The target is an Activator of Hsp90 ATPase homologue 1/2-like C-terminal domain-containing protein from Actinomycetes.

Target sequence: MAGQLRVHEDGRFAVRFERRLTHPAAKVWRALTETGLLREWFVDILDYDRSRLDFTPGAALRFAAEGMPDGEGTVVRCDPPRLLEYTWDGETLRWELHPDGAGCLLVFTNIVGDEDTAVAVKAGWAAGLDRLEDVLAADR

Starting antibody Fv, numbered sequentially along each chain: VH: EVQLVESGGGLVQPGGSLRLSCAASEFTLSNYYMSWVRQAPGKGLEWVSVIANFIPRQYADSVKGRFTISRDSSKNTLYLQMNSLRAEDTAVYYCARLPPSENFDYWGQGTLVTVSS VL: DIQMTQPPSPLFASVGDRVTITCRASQSVRNPLAWYQQKPGKAPKLLIYKASNLYSGVPSRFSGSGSETEFTLTISSLQPDDFATYYCQQVSDSSITFGQGTKVEIK

A model of the two together, with the target as the first chain:
């Protein structure tokens, strides 16, 4: 459950999480891609009304937060319900869902620019993934 | 009392590097956005960079690619690595705290960086 | 980028005067506009956030107003401690920017 830190081959740092979920991949996919669900668990400082989180392949993303310049990104891959990869400025987020019986294995990788950032996001994403599981448990 | 104490300023030649530190006390640095703001002698305030937990770091265009903001949660300290320094980087560098959805509420007293031959 | 323009410095005033400092944005801004006070050799201090909210511990003679492209900081009755330089600051889509500053000097 705790994130695993490693040096990525391009010199950035990857933090990788695995969670065995009791929910089917299609249900988890909606929680990863629908703004209405993302606002319940994802990055809580984002302004989801001003952000543009449309995960169409090649689409431009906007990550807005009050008091901050907007973040920008691009959808690199979107293969529903199995793989979502996008950029957020100099960072990368990669979400994988592997069917596992009636549930799925979630693999999340966040690639960041330095080791100090990687250490900082490790606890934050652990908490974020806990919130995701709560959202999935509350949703049918 | 909340305090921010900058250090690491000094005289450096153009093209050189310098690392600034900002030690935080009486609050957990990683719970806030943290920023560097600079002020050239006799000039106004210029934002340099900001770091937060869950959103990527941001930089002013004038420093992008040369400066790196970072932090060490175990030391409650913010850093600014400055590479390829230029004369126009000469300034007092302030460390400032930015609560989410607010503006810079606490500032350090600054550390002077002079880039000169 | 959005440019923030303040009136030319200095602005001369006497103790007891009502002082108004303006800040004009080159494009409409969202409200988290702030005002800061800075004295020589000192770090800036936050006065007003979100255009009109008084920061904790700031004297009530300070107030802020405005929206979109025009913002003002008002000192209802200038005190000796208020001779300083005042900066506005905003966040645009691409950057954080400050006005060039307005210095309030004794008349």
């Amino acid at each position: 459950m705790a994130g695993q830190l490693r040096v990525h081959e391009d010199g950035r740092f990857a933090v990788r999480f695995e969670r065995r979920l009791t929910h089917p991949a299609a249900k988890v996919w909606r929680a990863l891609t629908e703004t209405g669900l993302l606002r319940e668990w994802f990055v809580d400082i984002l302004d989801y009304d001003r952000s543009r989180l449309d995960f169409t392949p090649g689409a431009a993303l906007r990550f807005a937060a009050e008091g901050m310049p907007d973040g920008e990104g691009t959808v690199v891959r979107c293969d529903p319900p199995r793989l979502l990869e996008y950029t957020w400025d100099g960072e990368t987020l990669r979400w994988e869902l592997h069917p596992d019986g009636a549930g799925c294995l979630l693999v999340f990788t966040n690639i960041v620019g330095d080791e100090d950032t990687a250490v900082a996001v490790k606890a934050g994403w652990a908490a974020g993934l806990d919130r995701l599981e709560d959202v999935l448990a509350a949703d049918r | 009392e909340v305090q921010l104490v900058e250090s690491g300023g000094g005289l450096v030649q153009p093209g050189g590097s310098l690392r600034l530190s900002c030690a935080a006390s009486e609050f957990t640095l990683s719970n806030y956005y943290m920023s560097w703001v600079r002020q050239a002698p006799g000039k106004g305030l210029e934002w340099v960079s900001v770091i937060a937990n869950f959103i990527p770091r941001q930089y002013a265009d004038s420093v992008k690619g040369r400066f790196t903001i970072s932090r060490d949660s175990s030391k409650n300290t913010l850093y600014l690595q400055m590479n390829s320094l230029r004369a126009e980087d000469t300034a007092v560098y302030y460390c400032a705290r930015l609560p989410p959805s607010e503006n810079f509420d606490y500032w350090g007293q600054g550390t002077l960086v002079t880039v000169s031959s | 980028d959005i440019q923030m323009t303040q009136p030319p410095s200095p602005l001369f005033a006497s103790v007891g005067d009502r002082v108004t400092i303006t800040c004009r944005a080159s494009q409409s801004v969202r409200n988290p506009l702030a005002w800061y006070q800075q004295k020589p050799g000192k770090a800036p201090k936050l006065l007003i956030y979100k255009a009109s909210n008084l920061y904790s511990g700031v004297p009530s003679r300070f107030s802020g107003s405005g929206s979109e492209t025009e913002f003002t900081l008002t000192i209802s009755s200038l005190q000796p401690d208020d001779f300083a330089t005042y900066y506005c600051q905003q966040v645009s889509d691409s950057s954080i920017t400050f006005g060039q500053g307005t210095k309030v000097e004794i008349k």

Every structure and every change in binding described here comes from computation, and none has been measured.

We begin with threonine in place of H:Val50, aspartate in place of H:Ile55 and aspartate in place of L:Lys50, and this candidate is a far poorer predicted binder than the starting design. H: and L: mark the antibody's heavy and light chains, and residues without a prefix belong to the target. In the starting design, H:Val50 rests against Met68, and H:Ile55, also in CDR-H2, lies among Ile45, Met68 and Trp88. L:Lys50 only grazes Glu66. The candidate cannot be placed reliably on the target, so we have no new contacts to read. Putting polar groups against that hydrophobic patch is a likely cost, though we cannot separate the three replacements. The starting design remains the running best.

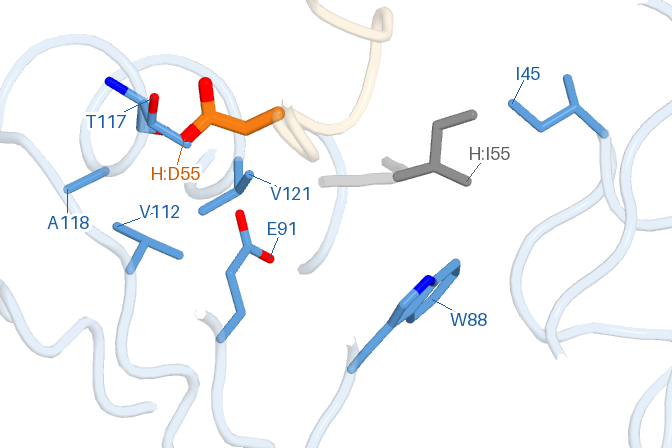
Aspartate in place of H:Ile55, laid onto the earlier pose near Ile45, Trp88 and Val121, with the old side chain gray, the new one orange and target residues blue. The close-ups each come from a single predicted structure, whose polar contacts are dashed; some don't hold up in repeat predictions, and the text doesn't count them.

Now take glycine in place of H:Ser101, lysine in place of L:Arg30 and isoleucine in place of L:Ser94. The modelled interaction gets weaker. Before and after, H:101 only brushes Glu66 and L:94 only brushes Pro69. L:Arg30, in CDR-L1, leans against Arg50 despite their shared positive charge, whereas lysine keeps the charge nearby and loses the close fit. Elsewhere, H:Phe54 comes away from Val43. These lost contacts may account for the decline, but no single replacement can be blamed.

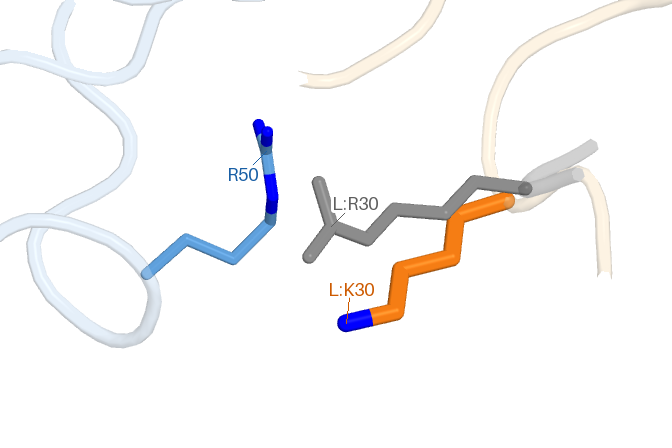
Lysine in place of L:Arg30, shown with the target's Arg50.

Asparagine in place of H:Gln58, on its own, is predicted to be harmful. The glutamine reaches from CDR-H2 to make a hydrogen bond with Asp89. Asparagine offers the same amide on a side chain one carbon shorter, and it merely skims Pro69 and Asp70, with no bond to Asp89. It seems that the right chemical group also needs the right reach.

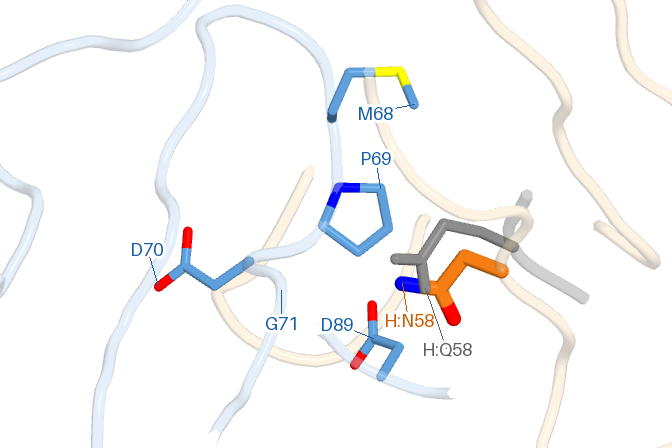
Asparagine in place of H:Gln58, with Pro69, Asp70 and Asp89 among the surrounding target residues.

Next door, we put leucine in place of H:Arg57, and the modelled interaction gets much weaker. The arginine forms a salt bridge with Asp114. Leucine has neither the charge nor the length to do that, and the candidate has no dependable binding pose. Since nothing else is replaced, we can reasonably infer that this charge pair helps anchor the antibody.

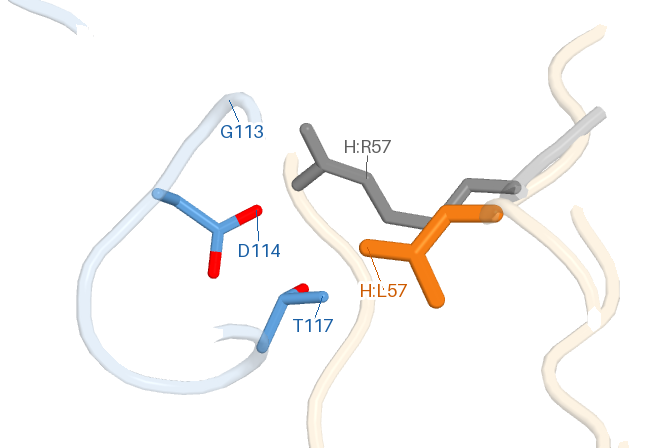
Leucine in place of H:Arg57, beside Gly113, Asp114 and Thr117.

What about tyrosine in place of H:Gln58? It is predicted to be very harmful. Where glutamine bonded to Asp89, we now cannot even say with confidence how the antibody sits. Tyrosine can donate a hydrogen bond, but it does so from the end of a bulky, rigid ring. With asparagine also falling short, this site appears to need something close to glutamine's size and flexibility.

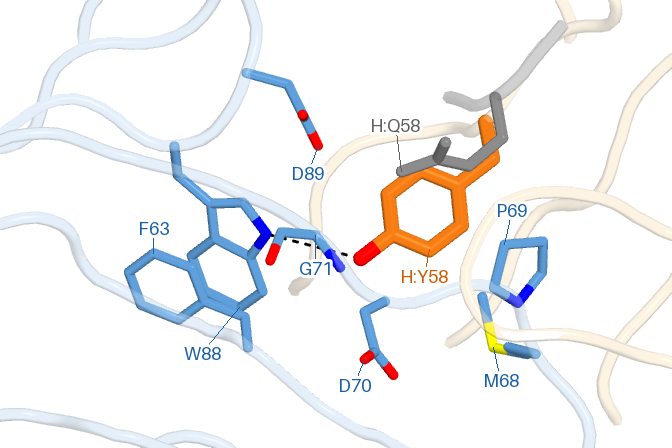
Tyrosine in place of H:Gln58, with target residues including Met68, Pro69, Trp88 and Asp89.

In CDR-L3, asparagine in place of L:Ser95 is predicted to be harmless, though it brings no gain. Both small polar side chains make only glancing contact with Pro69, so there is probably little here to win or lose by exchanging them. We keep the serine.

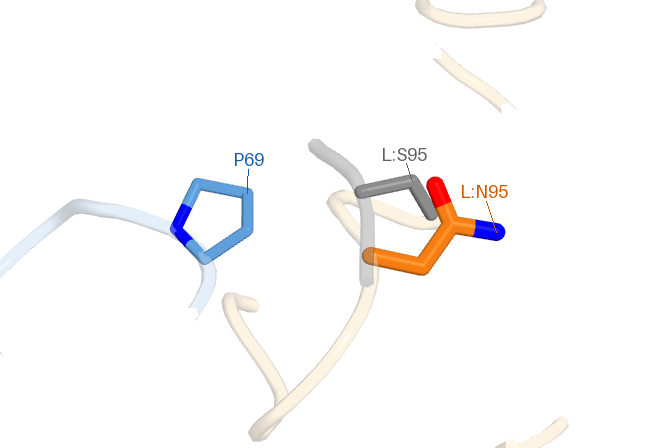
Asparagine in place of L:Ser95, near Pro69.

In the same loop, methionine in place of L:Val91 gives a much poorer predicted binder. Valine fits against Gly67, Met68 and Pro69, a stretch of target loop. Methionine stays with Gly67 and Met68 but loses Pro69, and over in the heavy chain H:Phe54 loses Val43. Both side chains are hydrophobic, so shape is the likelier issue. A long, flexible chain may shift the antibody where a compact, branched one lets it settle.

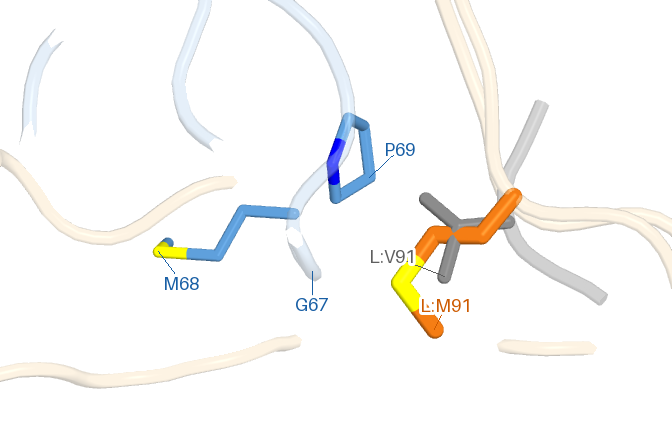
Methionine in place of L:Val91, alongside Gly67, Met68 and Pro69.

The next candidate combines tyrosine in place of H:Gln58, asparagine in place of H:Leu98 and histidine in place of L:Asp93. Together they are predicted to be very harmful. The original residues supply the hydrogen bond to Asp89, a light touch on Gly67 and Met68, and a backbone-to-backbone hydrogen bond with Asp70, respectively. The candidate yields no trustworthy pose. Tyrosine alone already has that effect, so we learn little about the other two replacements.

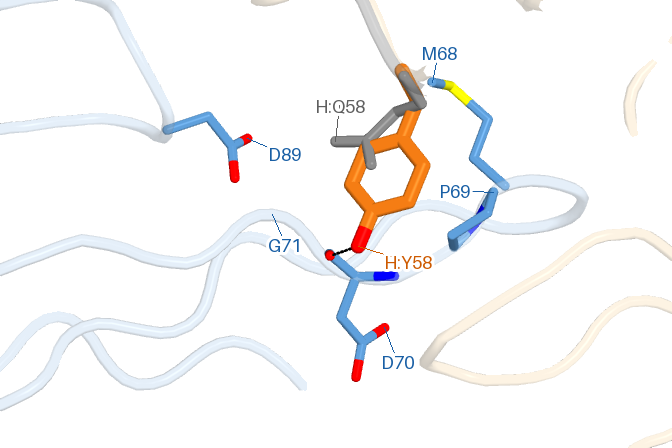
Tyrosine in place of H:Gln58 in the combined candidate, with Met68, Pro69, Asp70, Gly71 and Asp89.

Then we have glycine in place of H:Asn103, aspartate in place of L:Asn31 and threonine in place of L:Ser94. The modelled interaction gets stronger. H:103 has no lasting contact with the target in either form, and L:94 still just brushes Pro69. The visible difference is in CDR-L1, where L:Asn31 only grazed Glu66 and the aspartate forms a salt bridge with Arg50. Meanwhile H:Tyr33 gains a hydrogen bond to the backbone of Glu66 and settles against Gly67. The salt bridge is a tempting explanation, but the credit belongs to the set. This candidate becomes the running best, and all three replacements are carried forward.

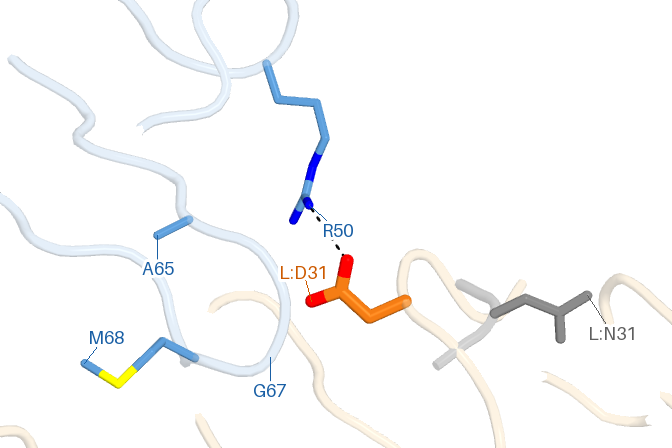
Aspartate in place of L:Asn31, with Arg50, Ala65, Gly67 and Met68.

On that new background, asparagine in place of L:Pro32 makes a far poorer predicted binder. The proline has only slight contact with Glu66, and asparagine has no persistent contact at all. L:Lys50 even gains a salt bridge with Glu66, so the contacts do not explain the size of the loss. Proline restricts the backbone, and it may be holding CDR-L1 in a useful shape.

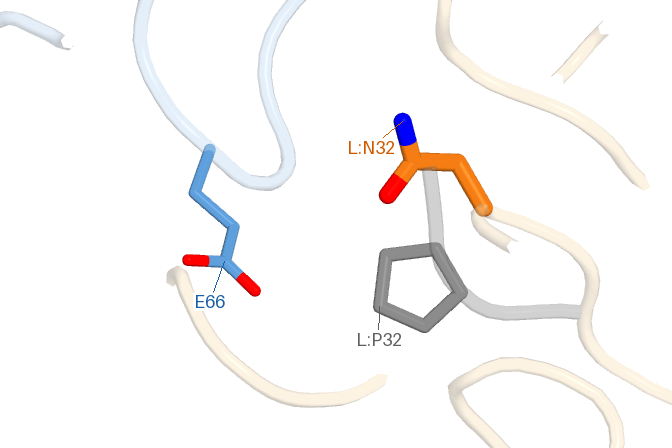
Asparagine in place of L:Pro32, near Glu66.

Moving to CDR-H3, we try arginine in place of H:Leu98, which is predicted to be harmful. Leucine scarcely reaches Gly67, while arginine presses against it and makes a hydrogen bond to its backbone. L:Asp31 picks up a bond to that backbone too. Again the contacts do not explain the result. Perhaps confining a large charged side chain here costs more than the new bonds return.

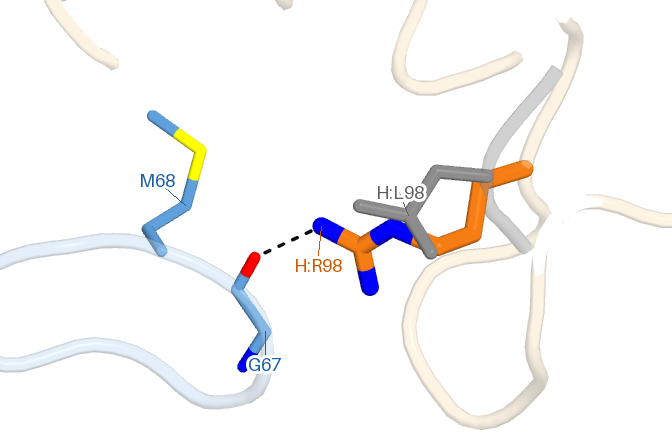
Arginine in place of H:Leu98, next to Gly67 and Met68.

With glutamate in place of L:Asp31, arginine in place of L:Ser92 and glutamate in place of L:Asp93, the modelled interaction is weaker than that of the running best. L:Glu31 keeps the salt bridge with Arg50 and adds a hydrogen bond to the Gly67 backbone. L:Arg92 gives up the serine's light contacts with Met68, Pro69 and Asp70. L:Glu93 keeps the backbone bond to Asp70 and avoids the close approach of like charges, but no longer nestles against that residue. Although L:Thr94 gains contact with Glu72, H:Tyr33 loses its hold on Glu66 and Gly67. A looser fit along this target loop may outweigh the gains, though we cannot assign it to one replacement.

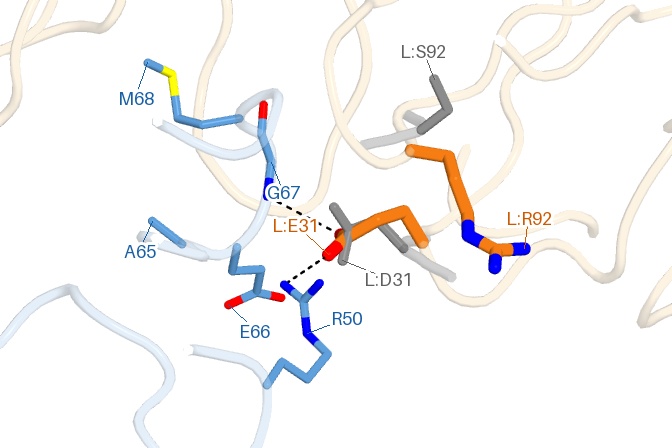
Glutamate in place of L:Asp31 and arginine in place of L:Ser92, with Arg50 and the stretch from Ala65 to Met68.

Glutamine in place of L:Asp31 is predicted to be harmless, with no real advantage either. The salt bridge with Arg50 disappears, and the neutral amide instead forms hydrogen bonds to the backbone of Gly67 and Met68. So a negative charge is apparently not essential here, provided the side chain finds other polar partners. The running best keeps its aspartate.

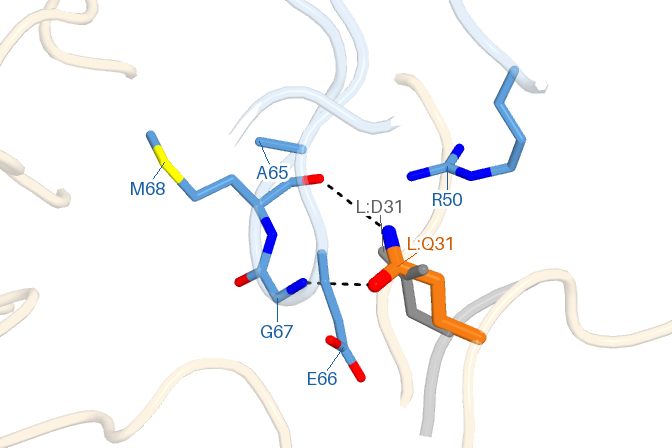
Glutamine in place of L:Asp31, with Arg50, Gly67, Met68 and their neighbours.

Back in CDR-H2, valine in place of H:Pro56 is predicted to be helpful. The proline lies against Trp88 and the acidic Asp89 and Glu91. Valine keeps Trp88 and otherwise faces Ile45 and Met68, a more natural setting for a hydrophobic side chain. Its neighbours rearrange: H:Ile55 leaves Ile45 and Met68, H:Asn53 meets Ile45, and H:Phe54 reaches Ala120. Farther off, H:Tyr33 loses Gly67, while the framework residue H:Arg19 gains a salt bridge with Asp116. Removing the proline probably lets the loop reseat itself, and this candidate becomes the running best.

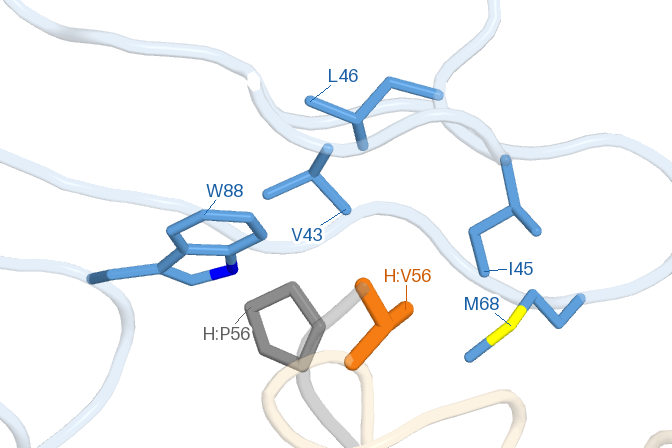
Valine in place of H:Pro56, with the old binder laid onto the new pose near Val43, Ile45, Leu46, Met68 and Trp88.

That design is the best overall, a far better predicted binder than the start, with a confidently modelled interface. It carries H:Val56, H:Gly103, L:Asp31 and L:Thr94.

Final sequence: VH: EVQLVESGGGLVQPGGSLRLSCAASEFTLSNYYMSWVRQAPGKGLEWVSVIANFIVRQYADSVKGRFTISRDSSKNTLYLQMNSLRAEDTAVYYCARLPPSEGFDYWGQGTLVTVSS VL: DIQMTQPPSPLFASVGDRVTITCRASQSVRDPLAWYQQKPGKAPKLLIYKASNLYSGVPSRFSGSGSETEFTLTISSLQPDDFATYYCQQVSDTSITFGQGTKVEIK

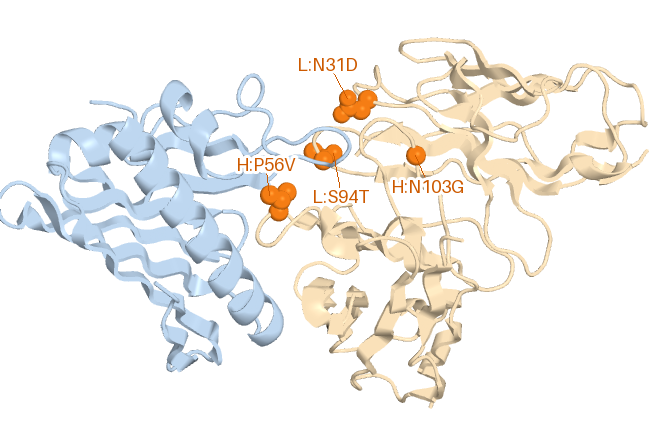
The whole final complex, with the target pale blue, the binder pale orange and the side chains that differ from the start as orange spheres.

So what does this target want? The predictions favor a hydrophobic core supplied by CDR-H2. H:Phe54 lies against the helix bearing Ala120, Val121, Gly124 and Trp125, H:Ile55 meets Val43, Trp88, Leu93 and Trp125, and H:Val56 covers Ile45, Met68 and Trp88. H:Tyr33, H:Val50 and H:Ala52 also gather around Met68.

Beside that core, they favor polar side chains with the right charge and reach. H:Arg57 pairs with Glu91 and Asp114 and bonds to Thr117, while H:Gln58 bonds to Asp89. The framework residues H:Arg19 and H:Ser70 engage Asp116, though neither was varied.

In the light chain, they favor a compact valine at L:91 against Gly67 and Met68, and proline at L:32. L:Ile96 meets Pro69, and the backbone of L:Asp93 bonds to Asp70. There is some freedom at L:31, where aspartate and glutamine do about equally well, and at L:95.

The predictions argue against removing the charge at H:57, shortening or enlarging H:58, lengthening L:91, placing arginine at H:98 and, less certainly, putting polar groups into the hydrophobic core. They also caution us that an extra hydrogen bond or salt bridge does not by itself make a better predicted binder.